Stepwise swaps in a 68-residue minibinder against a TACK-group ferredoxin

A histidine on an exposed loop is the most distinctive feature of this site: it offers a ring to pack against and polar atoms to bond with, and several binder side chains converge on it. It belongs to a ferredoxin from the TACK group of archaea, a small protein of the electron-carrying iron-sulfur family. Every structure and binding effect described here is a computed prediction, and nothing has been measured.

Target sequence: MAISVDIKACSGCGTCELVCALKHFGVHNPRKSAIRIMPPTSDRPWNVPVVCRQCAKPKCAEECPVNAIYKAEGGVVLVDQESCIGCRACAEACPFGAIFFHPEVLSPIKCDLCGGEPECVKWCPTGALSLKNPLALGDEARQRTARAMTGVLR
Starting binder sequence: PSEEELHERAEEVFREARERLGAGGMSRTSEPIMYLRRMVIVEVLHNPDLSREDVVRVVVRDFRDYRQ

The predicted pose of the binder on its target:
Amino acid sequence: MAISVDIKACSGCGTCELVCALKHFGVHNPRKSAIRIMPPTSDRPWNVPVVCRQCAKPKCAEECPVNAIYKAEGGVVLVDQESCIGCRACAEACPFGAIFFHPEVLSPIKCDLCGGEPECVKWCPTGALSLKNPLALGDEARQRTARAMTGVLR
Amino acid sequence: PSEEELHERAEEVFREARERLGAGGMSRTSEPIMYLRRMVIVEVLHNPDLSREDVVRVVVRDFRDYRQ
């Protein structure tokens, strides 16, 4: 299971950042959130929610020098905070940029699906976020790519 | 509580929080102030039974954490 992102539906409101930080750290600080909204730029005029994709072969786990990152039963990628040394190798290894750090937090800030009931999905006002099977996420990405290549954008 | 009551409560909390933070001179459309408003909305909806004073205290604390 992983958080699916419908970029076209995202308003950029940032509610997901606040509820994520609240759930995991007890504060509304978006800089302690495991999901981050990348705002529009001149070259990319839409909002992009960035969140861990719960990879089948997670590069973050492969690059962790102390093996603190592992894929649990059910497919969620987790961090053993007691083993973590704070080296940030996982953040550099993530091809999606979906692992974050905060000066007050030693271990990486990465989506853990909230134990199966993700707050970001519950609170998203437009329904841009949903909890889906990782194989379905791959299919969605391929379908979007195919549509873009045919010139049919929706 | 009605949707209108929640909006009114959120606006009262937001105004008081800005005052306590000394942020009355910042534009309501600046990114930090937009996040403050969002913090207020989330807390009012998440903890509807908290007093206005308690909600203000929480969001002021959290906004300062965000800004440091």

The histidine is the target's His28, in a loop that runs from Gly26 to Lys32. Beside it lies a target helix presenting Thr15, Glu17, Leu18, Val19 and Leu22, and further along are Glu119 and Trp123 on another helix. The binder covers this surface with its helices 2 and 3. In the starting model, binder Met39, Val42 and Glu43 on helix 2 meet His28 from one side, while Asp62 on helix 3 hydrogen-bonds to both its side chain and its backbone. Binder Tyr35 hydrogen-bonds to the target's Glu17 and packs on Leu18 and Pro30. Each candidate below is compared with the baseline, the best design so far, which at first is the starting binder.

The first candidate carries His7→Ala, on helix 1 of the binder. His7→Ala, compared with the baseline, is predicted to reduce affinity for the target strongly, and it is not carried forward. His7 has no steady contact with the target, and with alanine in its place the model no longer settles on a single way of docking. The contacts do not explain so large a loss; a role for His7 within the binder itself is possible but not shown.

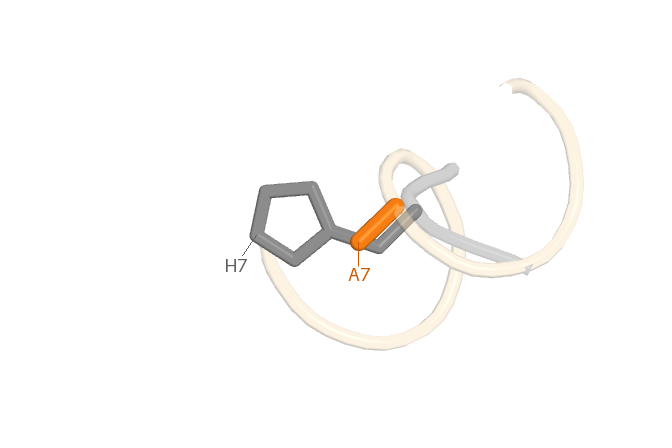
His7→Ala, with the old side chain in gray and the new one in orange, laid onto the baseline pose; no target residue (blue in these close-ups) is near enough to be drawn. In every panel, a dashed line is a polar contact in that particular model; the text goes by what most predictions agree on, which may be fewer bonds.

The next candidate swaps Leu45→Trp on helix 2. The Leu45→Trp variant is set against the baseline, and its predicted binding is found to be inferior, so the baseline stands. Leu45 packs on the target's Trp123. The variant has no dependable docked position, so no replacement contact can be read. Tryptophan is much bulkier than leucine, and it may simply be too large for the space beside Trp123.

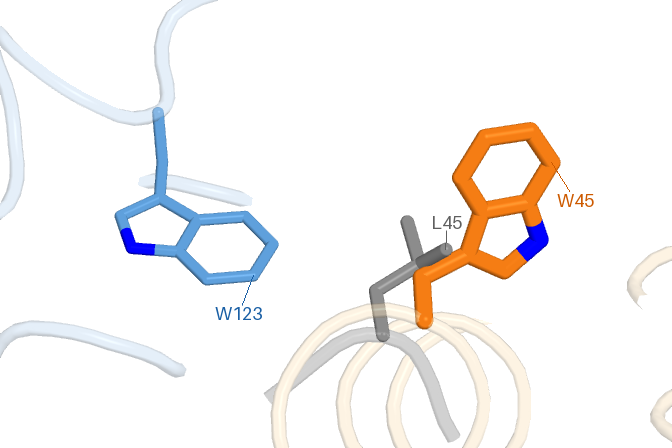
Leu45→Trp laid onto the baseline pose, with the target's Trp123.

At the binder's C-terminal end, the swap is Gln68→Asn. Due to Gln68→Asn, the interaction is predicted to be badly undermined, and the baseline is kept. Gln68 hydrogen-bonds to the target's Glu104. Asparagine carries the same amide group on a shorter side chain, so a likely reason is lost reach, though the variant's uncertain docking leaves the new contacts unknown.

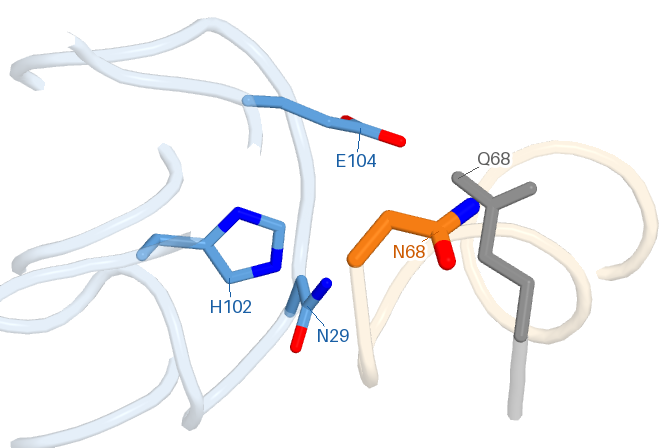
Gln68→Asn laid onto the baseline pose, with the target's Asn29, His102 and Glu104.

Back on helix 2, the candidate is His46→Met. His46→Met, compared with the baseline, is predicted to reduce affinity for the target by a wide margin, and it is dropped. His46 packs on the target's Leu22 and Trp123. Methionine is nonpolar and could in principle pack there too, yet the model finds no reliable placement for the variant. The listed contacts do not say why.

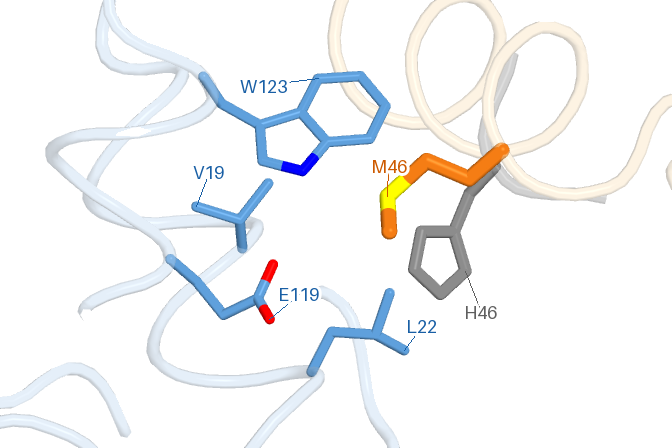
His46→Met laid onto the baseline pose, with the target's Val19, Leu22, Glu119 and Trp123.

On helix 3, the swap is Tyr66→Ile. The Tyr66→Ile variant is set against the baseline, and its binding to the target is predicted to be inferior; the tyrosine stays. Tyr66 packs on the target's Asn29, Pro30 and Arg31. Isoleucine is nonpolar but smaller and lacks an aromatic ring, so it probably covers less of this loop. The variant's docking is too uncertain to show what contact remains.

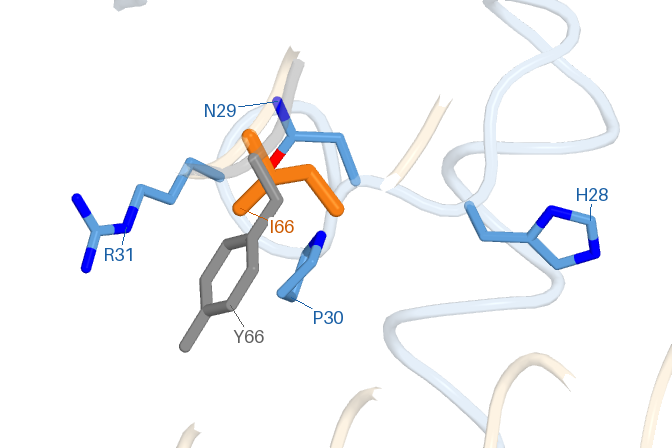
Tyr66→Ile laid onto the baseline pose, with the target's His28, Asn29, Pro30 and Arg31.

The C-terminal position returns with Gln68→Ile. Due to Gln68→Ile, the interaction is predicted to be severely undermined, and the swap is discarded. The baseline's Gln68 hydrogen-bonds to the target's Glu104. Isoleucine's side chain cannot form a hydrogen bond, which plausibly leaves the charged Glu104 without a partner. Here too the model does not commit to one docked arrangement.

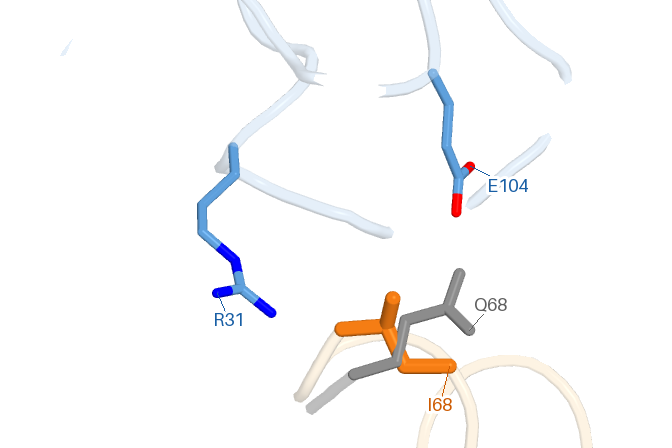
Gln68→Ile, with the target's Arg31 and Glu104.

The following candidate makes a conservative-looking change on helix 3, Asp65→Glu. Asp65→Glu, compared with the baseline, is predicted to reduce affinity for the target greatly, so aspartate is retained. Asp65 is busy: its side chain hydrogen-bonds to the target's Asn29 and forms a salt bridge with Lys32, its backbone also hydrogen-bonds to Asn29, and the like-charged Glu104 is close by. Glutamate keeps the negative charge but is longer, which suggests that charge alone is not enough in this crowded spot. No trustworthy pose remains to show where the longer chain goes.

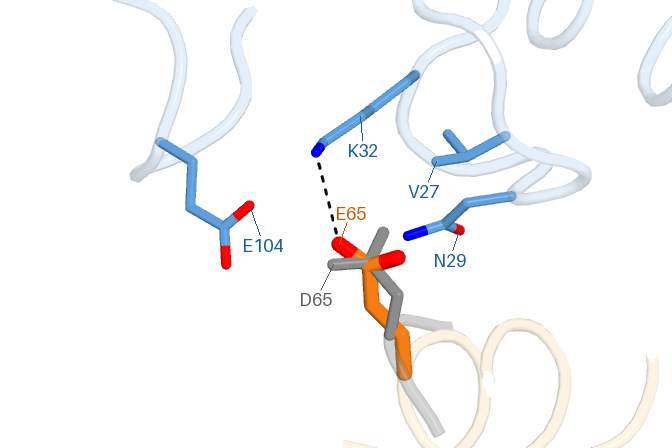
Asp65→Glu, with the target's Val27, Asn29, Lys32 and Glu104.

On helix 2, the swap is Arg38→Gly. The Arg38→Gly variant is set against the baseline, and its predicted binding is found to be far inferior; it goes no further. The side chain of Arg38 hydrogen-bonds to the backbone of the target's Cys13 and packs on that residue. Glycine has no side chain, so both contacts must go. Glycine also tends to loosen helices, which may add to the harm, and the variant's docking is unresolved.

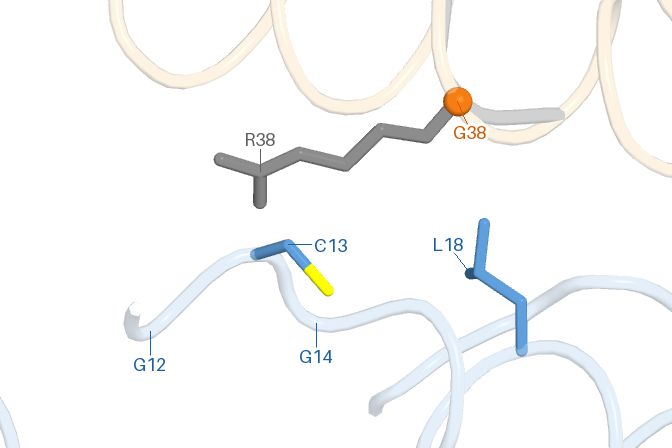
Arg38→Gly laid onto the baseline pose, with the target's Gly12, Cys13, Gly14 and Leu18.

Position 46 is tried again, now as His46→Tyr. Due to His46→Tyr, the interaction is predicted to be undermined, and histidine keeps its place. In the baseline it packs on the target's Leu22 and Trp123. Tyrosine is also aromatic, so an aromatic ring by itself does not appear to satisfy this position; its greater size may be a problem. The model gives no firm docked structure with which to test that.

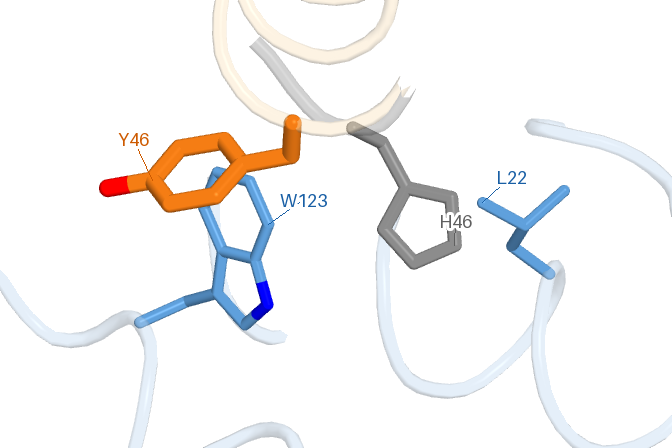
His46→Tyr laid onto the baseline pose, with the target's Leu22 and Trp123.

Another C-terminal candidate carries Gln68→Met. Gln68→Met, compared with the baseline, is predicted to reduce affinity for the target heavily, and the baseline is unchanged. Methionine is close to glutamine in length but has no amide. The hydrogen bond from Gln68 to the target's Glu104 therefore has no obvious substitute, which is a reasonable explanation, although the variant's placement is again unsettled.

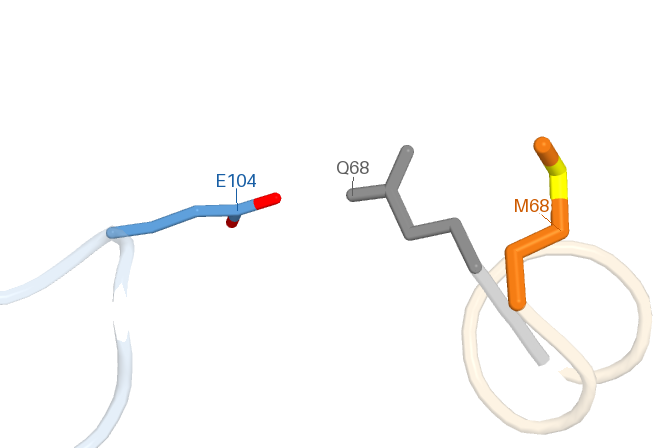
Gln68→Met, with the target's Glu104.

On helix 3, the swap is Arg61→Lys. The Arg61→Lys variant is set against the baseline, and its binding is predicted to be inferior; arginine remains. The side chain of Arg61 hydrogen-bonds to the backbone of the target's Gly26. Lysine keeps the positive charge but offers fewer hydrogen-bonding groups, so it may be a poorer match for the backbone here. With no confident docking for the variant, this stays an inference.

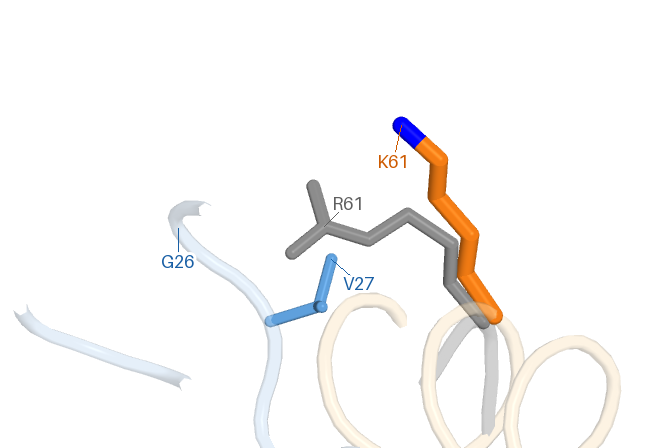
Arg61→Lys laid onto the baseline pose, with the target's Gly26 and Val27.

Near the end of helix 3, the candidate is Arg67→Leu. Due to Arg67→Leu, the interaction is predicted to be reinforced, and the variant becomes the new baseline. Arg67 makes no steady contact with the target, and Leu67 only grazes the target's Arg31. Elsewhere, binder Val42 gains packing on Trp123. Removing a positive charge from the neighborhood of Arg31 may ease repulsion, but the direct contacts are too slight to settle the matter.

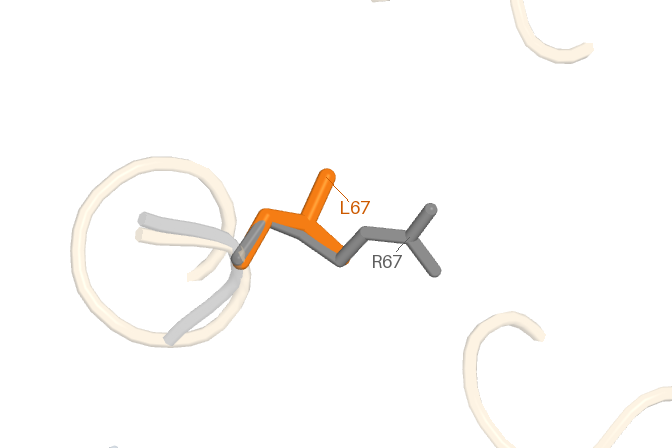
Arg67→Leu; no target residue is near enough to be drawn.

With Leu67 in place, the next swap is Asp65→Met. Asp65→Met, compared with the baseline, is predicted to reduce affinity for the target sharply, and it is rejected. Asp65 still bonds to the target's Asn29 through both side chain and backbone, and still pairs with Lys32. Methionine is uncharged and cannot form that salt bridge, a likely cause of the loss. The model offers no dependable pose for the variant.

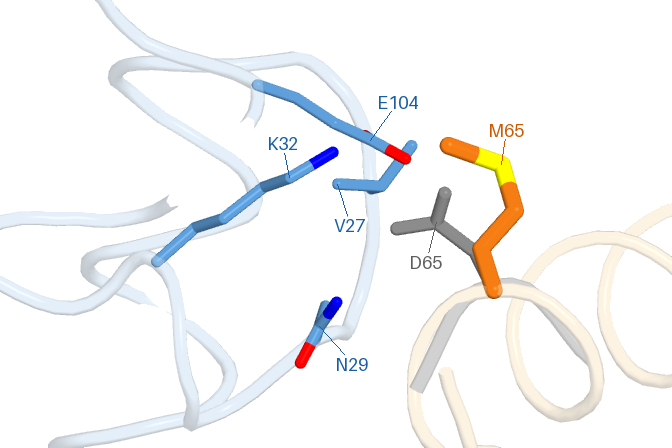
Asp65→Met laid onto the baseline pose, with the target's Val27, Asn29, Lys32 and Glu104.

Position 61 comes up again with Arg61→Tyr. The Arg61→Tyr variant is set against the baseline, and its predicted binding is found to be much inferior, so Arg61 is kept. In this baseline, Arg61 makes only light contact with the target's Gly26 and Val27. Tyrosine replaces a flexible, positively charged chain with a rigid ring, which may fit less well, but so modest a contact does not account for the size of the drop. The variant's docking is indefinite.

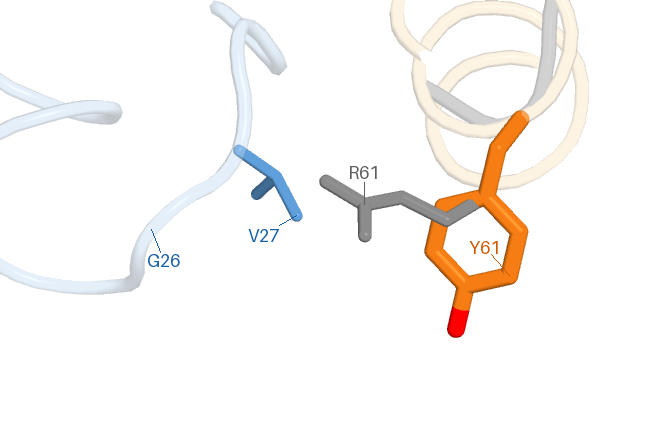
Arg61→Tyr, with the target's Gly26 and Val27.

The next helix 3 candidate is Tyr66→Asp. Due to Tyr66→Asp, the interaction is predicted to be gravely undermined, and the swap is abandoned. In the baseline, Tyr66 packs on the target's Asn29, Pro30 and Arg31, and its backbone hydrogen-bonds to Arg31. Asp66 holds no steady contact, and the whole binder docks differently. Aspartate is small and charged, so it cannot supply the broad aromatic surface that tyrosine lays over the loop.

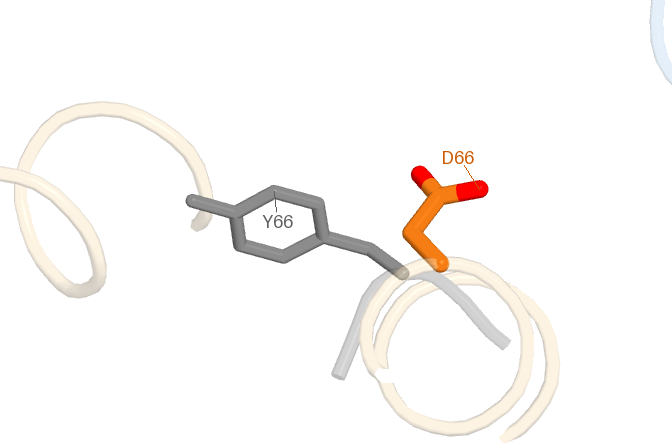
Tyr66→Asp, with the baseline binder laid onto the variant's pose; no target residue is near enough to be drawn.

Helix 2 is changed once more, with His46→Lys. His46→Lys, compared with the baseline, is predicted to enhance affinity for the target, and it is carried forward. In the baseline, His46 packs on the target's Trp123 alone. Lys46 packs on both Leu22 and Trp123 and forms a salt bridge with Glu119, while Val42 gives up its packing on Trp123. The new pairing of opposite charges is the likeliest source of the gain, and one that neither methionine nor tyrosine could provide.

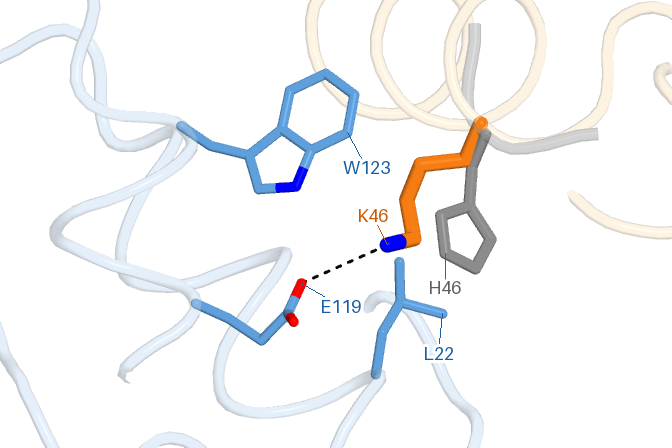
His46→Lys, with the target's Leu22, Glu119 and Trp123.

Facing the loop histidine, the swap is Glu43→Gln. The Glu43→Gln variant is set against the baseline, and its binding is predicted to be far inferior; glutamate stays. Glu43 both hydrogen-bonds to the target's His28 and packs on it. Gln43 keeps the packing but loses the hydrogen bond. The two side chains are nearly the same size, so the missing negative charge probably matters here.

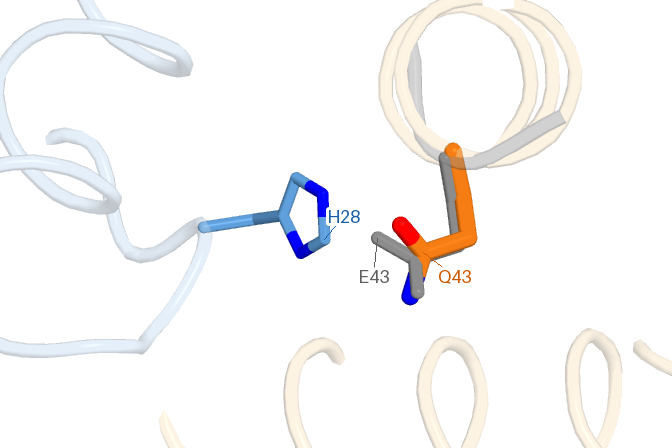
Glu43→Gln, with the target's His28.

One turn earlier on the same helix, the candidate is Met39→Gln. Due to Met39→Gln, the interaction is predicted to be profoundly undermined, and the baseline holds. Met39 packs on the target's Leu18 and His28. Glutamine is similar in length but polar, and so is likely to be a poor partner for the greasy Leu18. The variant's docking cannot be pinned down.

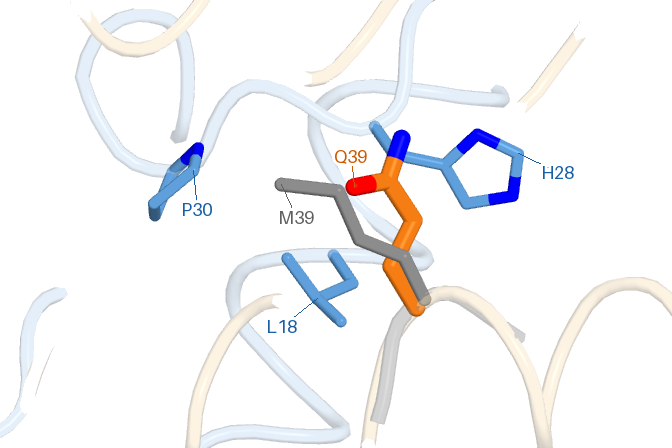
Met39→Gln laid onto the baseline pose, with the target's Leu18, His28 and Pro30.

The last candidate revisits position 38 with Arg38→Gln. Arg38→Gln, compared with the baseline, is predicted to enhance affinity for the target, and it is adopted. In the baseline, Arg38 packs on the target's Cys13. Gln38 keeps that packing, adds Leu18, and hydrogen-bonds to Thr15, whereas Leu45 loses its packing on Trp123. An uncharged polar side chain that can both pack and hydrogen-bond seems well suited here, something glycine could not offer.

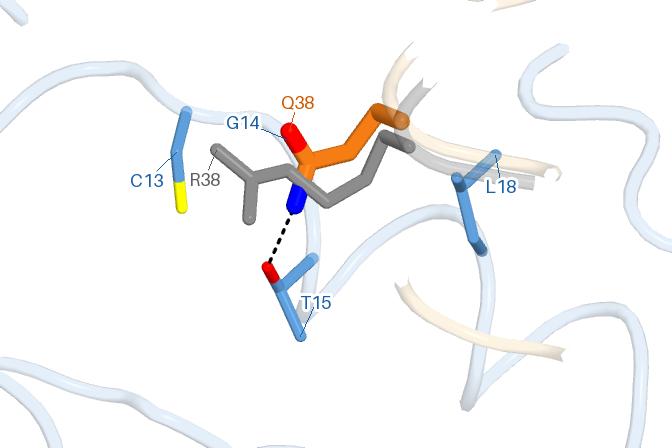
Arg38→Gln, with the target's Cys13, Gly14, Thr15 and Leu18.

The overall best is this last design, which combines Arg67→Leu, His46→Lys and Arg38→Gln. It is predicted to bind far better than the starting binder, and its modelled interface is a confident one.

Best binder sequence: PSEEELHERAEEVFREARERLGAGGMSRTSEPIMYLRQMVIVEVLKNPDLSREDVVRVVVRDFRDYLQ

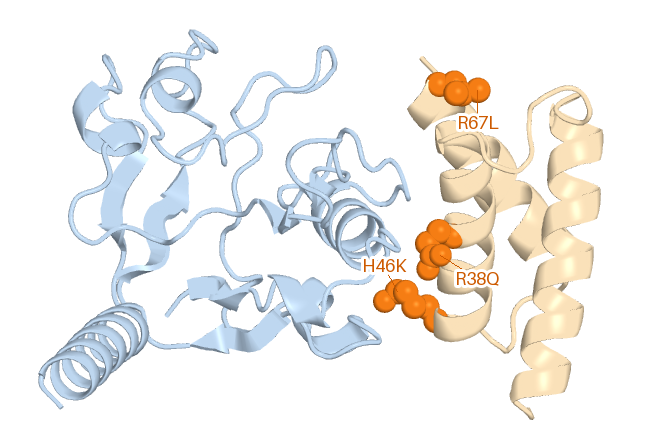
The whole complex, with the target in pale blue, the binder in pale orange, and the side chains that differ from the start shown as orange spheres.

Taken together, the predictions favor a binder that treats the target's His28 loop as its anchor. Glutamate at position 43 suits His28, and losing only its charge is costly. Asp62 also bonds to His28, although no swap tests it. Aspartate at 65 serves Asn29 and Lys32; both a longer acid and a neutral side chain fare far worse, so charge and length appear to matter together. Position 66 favors a large aromatic side chain over Asn29, Pro30 and Arg31, where isoleucine and aspartate both lose.

Along the neighboring target helix, position 39 calls for a nonpolar side chain against Leu18 and His28. Position 38 favors glutamine, which reaches Thr15 while packing on Cys13 and Leu18; arginine is tolerated, and glycine is to be avoided. Position 46 favors lysine, which can pack on Leu22 and Trp123 and pair with Glu119, over histidine, methionine or tyrosine. Extra bulk at position 45, near Trp123, is best avoided.

The edges call for more caution. Gln68 resists every replacement tried, although its bond to Glu104 is not among the contacts of the best design. Arg61 is likewise better left alone, despite its light contact. Leucine at 67 is favored over arginine, for reasons the contacts only hint at. His7, which never touches the target, also appears worth keeping, a reminder that a residue outside the interface can still matter to the prediction.